# Side-chain preferences of a minibinder against a viral helix-turn-helix protein

A tryptophan, the second of an adjacent pair in a loop, marked one side of the binding site on the target, a viral helix-turn-helix DNA binding domain protein. Beside it, several strands presented a mix of nonpolar, aromatic and charged side chains to a 65-residue minibinder. All structures and outcomes here were computed rather than measured, and real binding may differ.

Target sequence: MSDHQRTLRTVAEANGWTRRVESPWSWWSESYVRETGGQSERIHLRWRQGRLTDVAAYNHIGVIVVPKRAKVREVRELLESARE

Starting binder sequence: SNEFEHVNVIVLDDDDNPILVPGGGREIAKEIEKRPEVSSIEAKFDLAFEVAIRIVEEVRRRRRQ

Predicted starting complex, target first:
Amino acid sequence: MSDHQRTLRTVAEANGWTRRVESPWSWWSESYVRETGGQSERIHLRWRQGRLTDVAAYNHIGVIVVPKRAKVREVRELLESARE
Amino acid sequence: SNEFEHVNVIVLDDDDNPILVPGGGREIAKEIEKRPEVSSIEAKFDLAFEVAIRIVEEVRRRRRQ
Repeated sequence: MSDHQRTLRTVAEANGWTRRVESPWSWWSESYVRETGGQSERIHLRWRQGRLTDVAAYNHIGVIVVPKRAKVREVRELLESARE
Repeated sequence: SNEFEHVNVIVLDDDDNPILVPGGGREIAKEIEKRPEVSSIEAKFDLAFEVAIRIVEEVRRRRRQ
């Protein structure tokens, strides 16, 4: 597990996210889920050889967002975002 | 009904501008309906996000041409 992955896990825990390790059959490595006013927020991450390769997020208004590049800093910002 | 049908799929371009993918939620809903063994909400989101990645990759490929 990379230092970046450990950092994101720590940030997620501090901000009320529940971590789910995806099954070996999933294309995704792990996901984070947080409940907000009866809605869920979700972030799915794919790690390969210690690098973050893919990110997709489902926000509190029900939109799936796919960033141009999978950046650890941007995932951290999502995890630190205020609950709405 | 399949709640993904109405989900908006947004891809961010090089400048982080949001681009709506027309019909993205409908395509996700179709893929989930093809897989009745995918029944839990967690498994549905897992598949939905994989489909979203494939849709986005296709959109980006077409914009490069």

In the starting complex, the binder's first strand paired with the target backbone at I64 and V66. Its second helix laid F45, F49 and I53 across the target's strands and the loop bearing that tryptophan, W28. Each design was built on, and compared with, the best so far, called the incumbent. Residues below belong to the binder unless assigned to the target.

## The helix face and its surroundings

According to the structural model, I28A/F49Y greatly decreased binding. F49 had sat among target W28, R42, H44, A56, A57, Y58 and I64, whereas I28, in the first helix, only grazed target I64. The mutant could not be placed reliably. Adding a hydroxyl at the enclosed position seemed the likelier cause, although alanine might also have weakened the binder's fold.

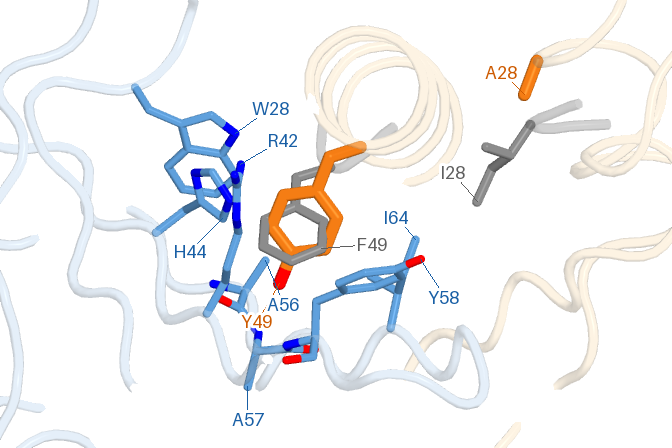
F49Y of I28A/F49Y is shown with target W28, H44, Y58 and I64, the old side chain in gray, the new in orange and target residues in blue. These views use one predicted model apiece and draw its polar contacts as dashes; the text follows the consensus of the predictions, so the two can differ.

When F45D/I53Y was modeled, the complex was strongly destabilized. F45 had rested against target R42 and Y58, and I53 against target W27, W28 and V66. No dependable arrangement emerged, so the loss of an aromatic face at one helix position could not be separated from added bulk at the other.

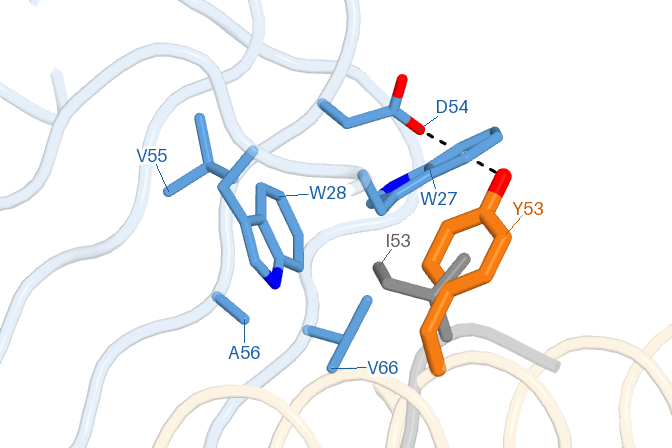
I53Y is shown with target W27, W28, D54 and V66.

Introduced into the incumbent, S40T produced essentially no change in predicted binding. Neither serine nor threonine at this loop position kept a steady contact with the target, consistent with the neutral result. The mutation was not retained.

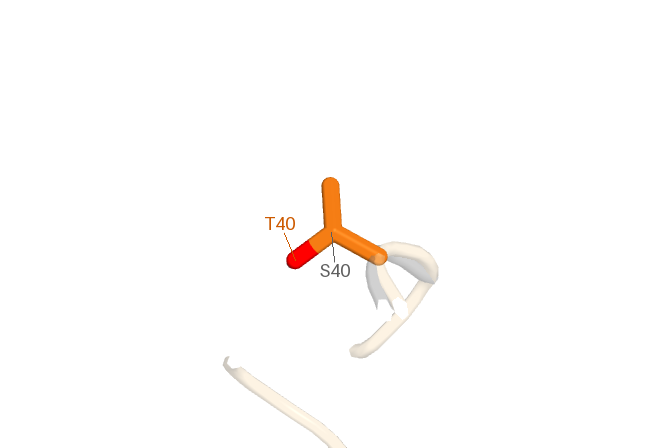
S40T is shown with no target residue near enough to be drawn.

## The paired strand and the adjoining helix

V7Y/I10E made for a worse predicted binder. In the loop before the first strand, Y7 preserved valine's contacts with target Y58 and I64 and added a hydrogen bond to the former. E10 kept the backbone pairing and the contact with target V63, but lost isoleucine's contact with target V65. A carboxylate probably suited these valines poorly, although neither mutation was tested alone.

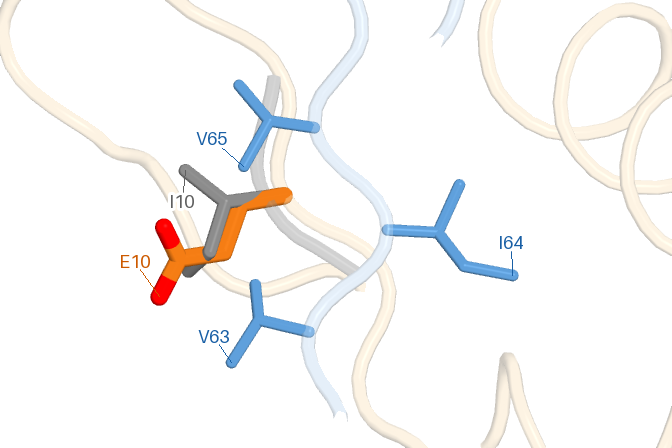
I10E is shown with target V63, I64 and V65.

With D13M/F49N, the design likely ranked far below the incumbent as a binder. D13, on the first strand, had only brushed target K68, while F49 had filled the pocket between target W28 and I64. The mutant found no convincing position on the target, plausibly because a small polar amide could not replace that nonpolar packing.

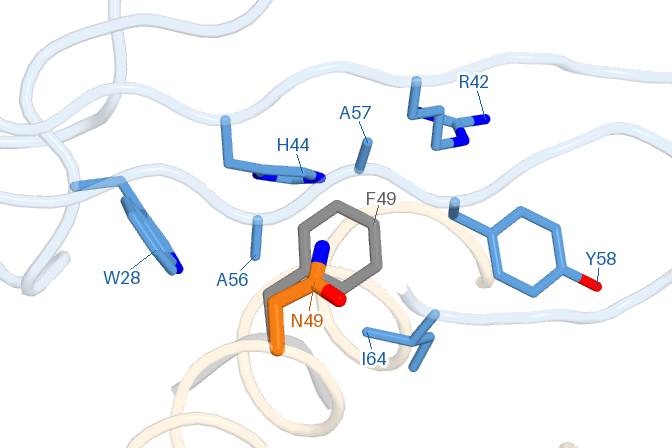
F49N is shown with target W28, H44, A56 and I64.

In the model, N8F/L12Y decreased binding. F8 retained the loop's backbone hydrogen bond to target I64, added another to target G62 and leaned on target V63. On the strand, Y12 still touched target V65 but lost leucine's contact with target P67 and its backbone bond to target V66. I10 also left target V65, and D14 traded its salt bridge with target K68 for a backbone hydrogen bond, suggesting that the strand had shifted.

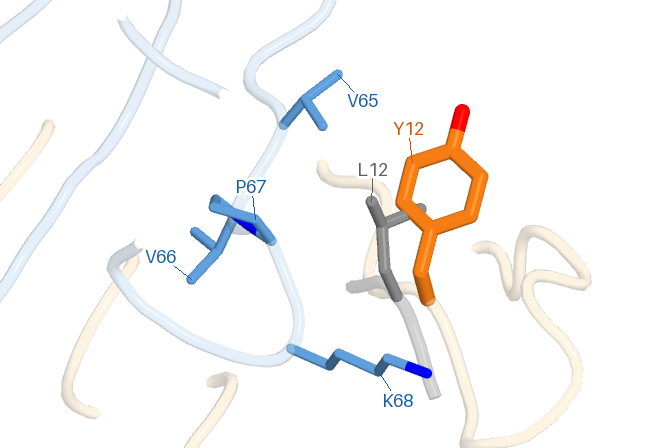
L12Y is shown with target V65, V66, P67 and K68.

Modeling F49W left the complex severely destabilized. Phenylalanine's fit against target W28, H44 and A56 gave way to no reliable binding mode. This single mutation tied the loss to position 49 and suggested that an indole was too large for the pocket.

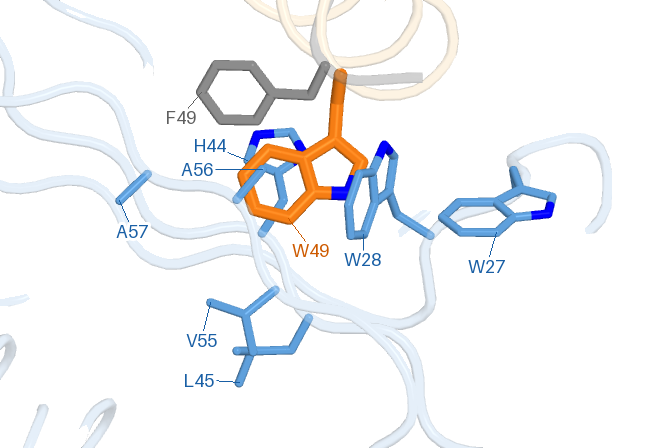
F49W, laid onto the incumbent's pose, is shown with target W27, W28, H44 and A56.

Placed in the incumbent, V9E produced a loss in predicted binding. Both side chains only skimmed target I64, but farther along the strand I10 parted from target V65, and L12 lost its backbone bond to target V66 and its contact with target P67. Glutamate favors strand geometry less than valine does, which may have loosened the pairing.

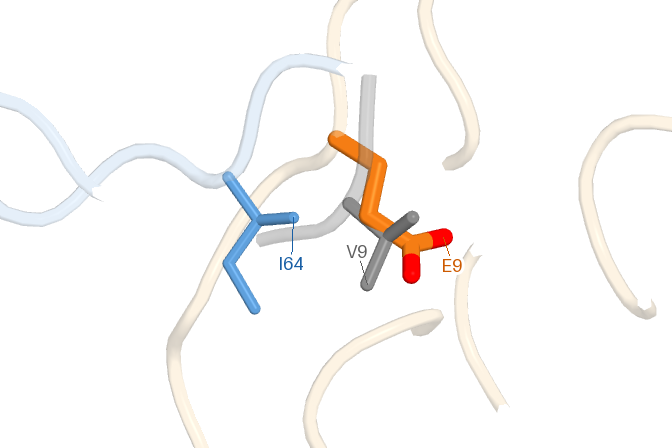
V9E is shown with target I64.

Against the target, F45H made for a much worse modeled binder. Histidine stayed against target R42 but lost phenylalanine's contact with target Y58. Along the helix, D46 lost its hydrogen bond to target W28 and I53 left target V66, while E42 and E50 gained polar contacts. The smaller, more polar ring apparently anchored this part of the helix less well.

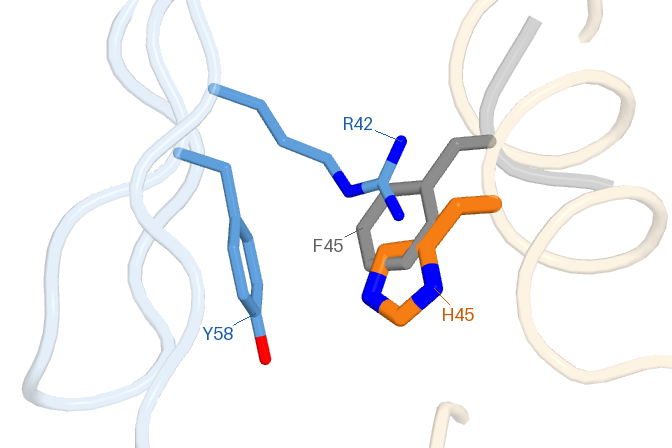
F45H is shown with target R42 and Y58.

Carrying F49V, the binder was predicted to rank far below the incumbent. No trustworthy placement was obtained. Valine is nonpolar, but it was probably too short to span the space between target W28, H44 and I64 as phenylalanine had, and its branching next to the backbone is unfavorable in helices.

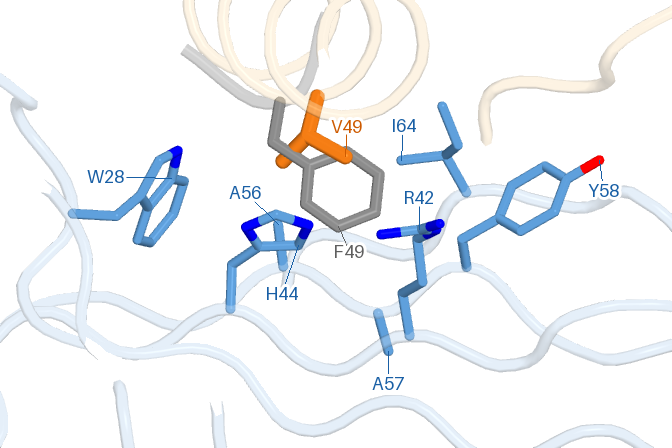
F49V is shown with target W28, H44, A56 and I64.

The model indicated that F49Y/R60Q sharply decreased binding. Y49 kept most pocket contacts and hydrogen-bonded to the backbone of target Y58, but lost target R42. Farther down the helix, Q60 remained against target K68 without arginine's bond to the backbone of target P67. D46 lost its hydrogen bonds to target S26 and W28, although new salt bridges appeared elsewhere. As with I28A/F49Y, the result cast suspicion on the hydroxyl without isolating it.

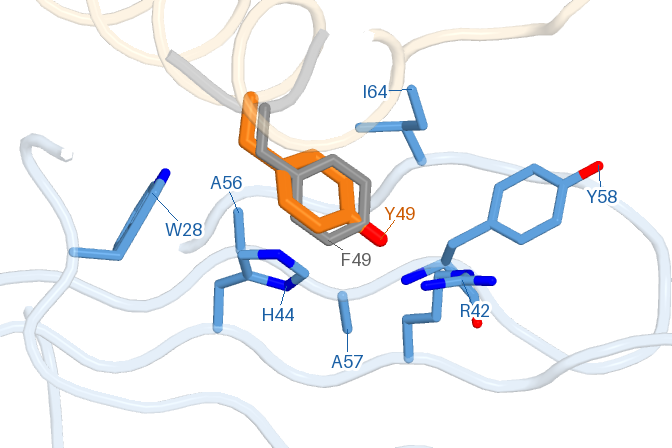
F49Y is shown with target W28, R42, H44 and Y58.

When F45R was modeled, the complex was greatly destabilized. The mutant's position was too uncertain to assign contacts. Phenylalanine had lain against target R42 and Y58, so arginine presumably removed a flat nonpolar surface while bringing like charges together.

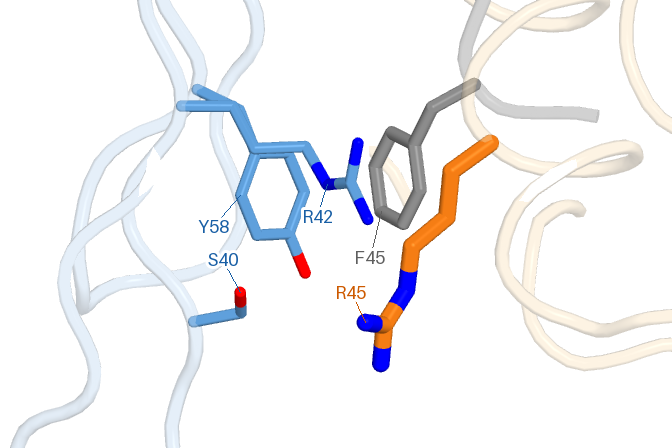
F45R is shown with target S40, R42 and Y58.

Added to the incumbent, V7F/R64E produced a large loss in computed binding. Like valine, F7 touched target Y58 and I64. Near the helix end, E64 grazed target K68, where arginine had made no lasting contact. D46 lost its hydrogen bond to target S26, and E42 gained a salt bridge with target R20. These modest changes did not explain the size of the loss.

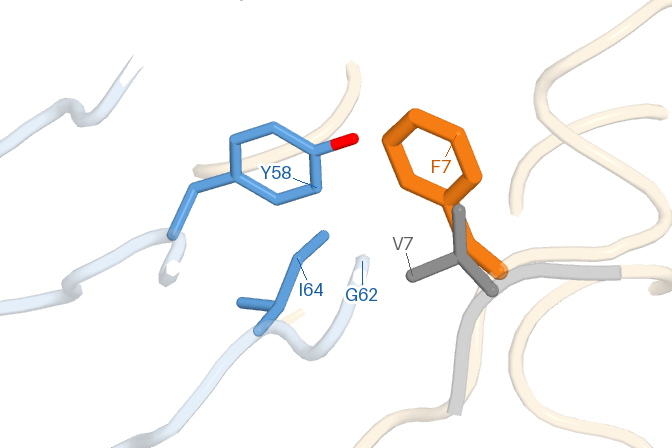
V7F is shown with target Y58, G62 and I64.

D46Y/F49S made for a far poorer predicted binder. Y46 removed a negative charge near target E22 and exchanged hydrogen bonds to target S26 and W28 for a bond to target S31 and packing against target H44. S49 hydrogen-bonded to target W28 and touched target H44, but no longer reached the rest of the pocket. The lost nonpolar packing may have outweighed the new polar contacts.

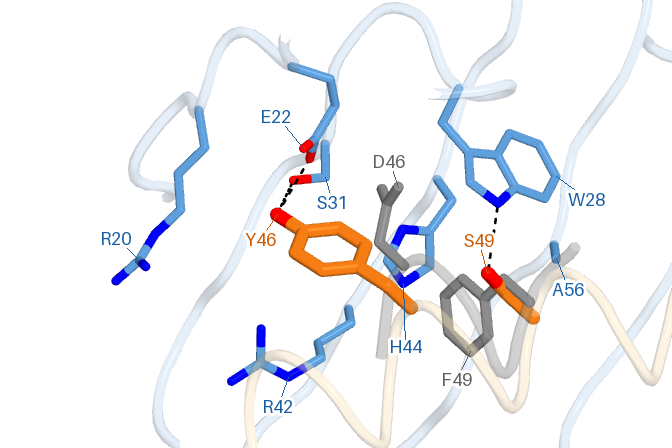
D46Y/F49S is shown with target E22, W28, S31 and H44.

With N8Y, the binder likely fell far below the incumbent. Like phenylalanine at this loop position, tyrosine kept the backbone bond to target I64, added another to target G62 and lay against target V63. Again I10 lost target V65. A ring here may have displaced the neighboring strand, though the contacts did not clearly account for so large a drop.

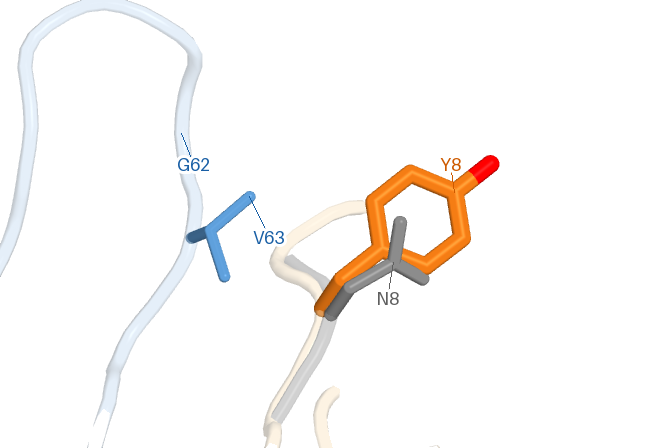
N8Y is shown with target G62 and V63.

## The pocket and the target's basic loop

According to the model, F49L/R60Y increased binding, and this design became the incumbent. L49 touched target H44, A56 and I64, a smaller footprint than phenylalanine's. Y60 lay against target K68 without arginine's bond to target P67, removing a positive charge beside the lysine. On the strand, V9 settled against target I64, L12 gained a backbone bond to target K68 and D14 formed a salt bridge with target R69, although I10 left target V65. A compact leucine may have let the strand pair farther, but neither mutation could be credited alone.

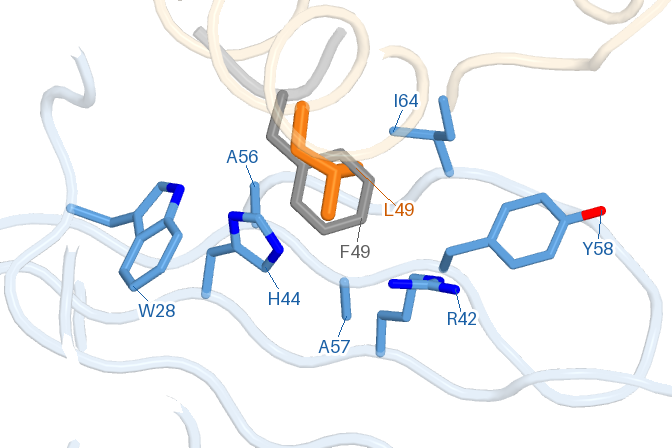
F49L is shown with target W28, H44, A56 and I64.

When D14Y was modeled on that background, the complex was stabilized, and the mutation was carried forward. Aspartate at this strand position had formed salt bridges with target K68 and R69, whereas tyrosine only brushed the latter. V11 gained contact with target K68 and D46 a backbone hydrogen bond to target W28, while L12 left target P67 and D46 stopped packing against target H44. Tyrosine's own contacts did not explain the gain, which may have been indirect.

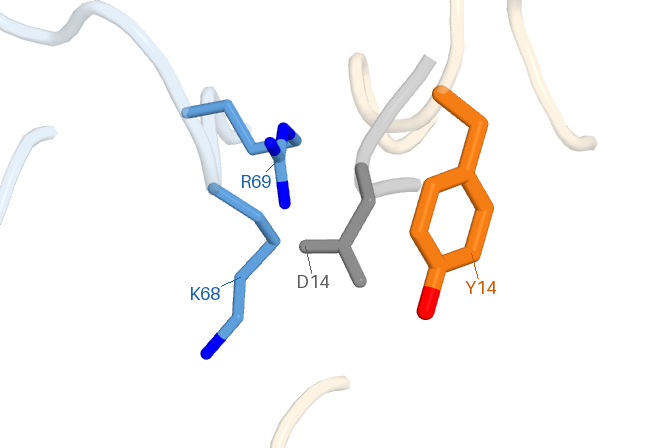
D14Y is shown with target K68 and R69.

Introduced into this incumbent, I53Y produced a steep loss in predicted binding and was not retained. Isoleucine had nestled against target W27, W28 and A56. Tyrosine kept only the first of these, instead touching and hydrogen-bonding to target D54, and V11 lost target K68. The long ring seemed unable to fit where isoleucine had, in line with the outcome of F45D/I53Y.

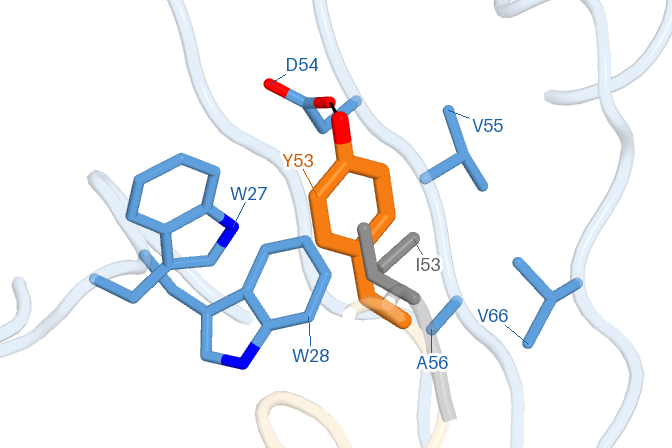
I53Y is shown with target W27, W28, D54 and A56.

## The whole interface

The best design carried D14Y/F49L/R60Y and was predicted to be a far better binder than the starting sequence.

Best binder sequence: SNEFEHVNVIVLDYDDNPILVPGGGREIAKEIEKRPEVSSIEAKFDLALEVAIRIVEEVYRRRRQ

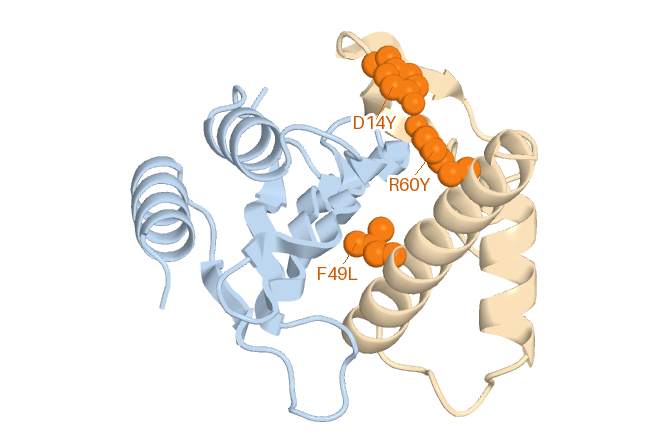
The final complex is shown with the target in pale blue, the binder in pale orange and the side chains changed by D14Y/F49L/R60Y as orange spheres.

The predictions favored a closely sized nonpolar helix face: phenylalanine at 45 against target R42 and Y58, leucine at 49 among target W28, H44, A56 and I64, and isoleucine at 53 against the target's tryptophan pair. They disfavored polar or charged residues at 45, tyrosine at 53, and tryptophan or valine at 49. Polar residues at 49 also fared badly, though always alongside another mutation, and leucine's advantage was seen only together with Y60, which lay against target K68.

Along the first strand and its preceding loop, the predictions favored backbone pairing with target I64, V66 and K68, supported by aliphatic side chains at 7, 9, 10 and 12 and asparagine at 8. They argued against glutamate at 9 and tyrosine at 8 and, less certainly because the mutations were paired, against glutamate at 10 and rings at 7 or 12. At 14, tyrosine was preferred to a salt-bridging aspartate. Overall, they favored preserving nonpolar fit and strand pairing over adding side-chain hydrogen bonds or salt bridges at their expense.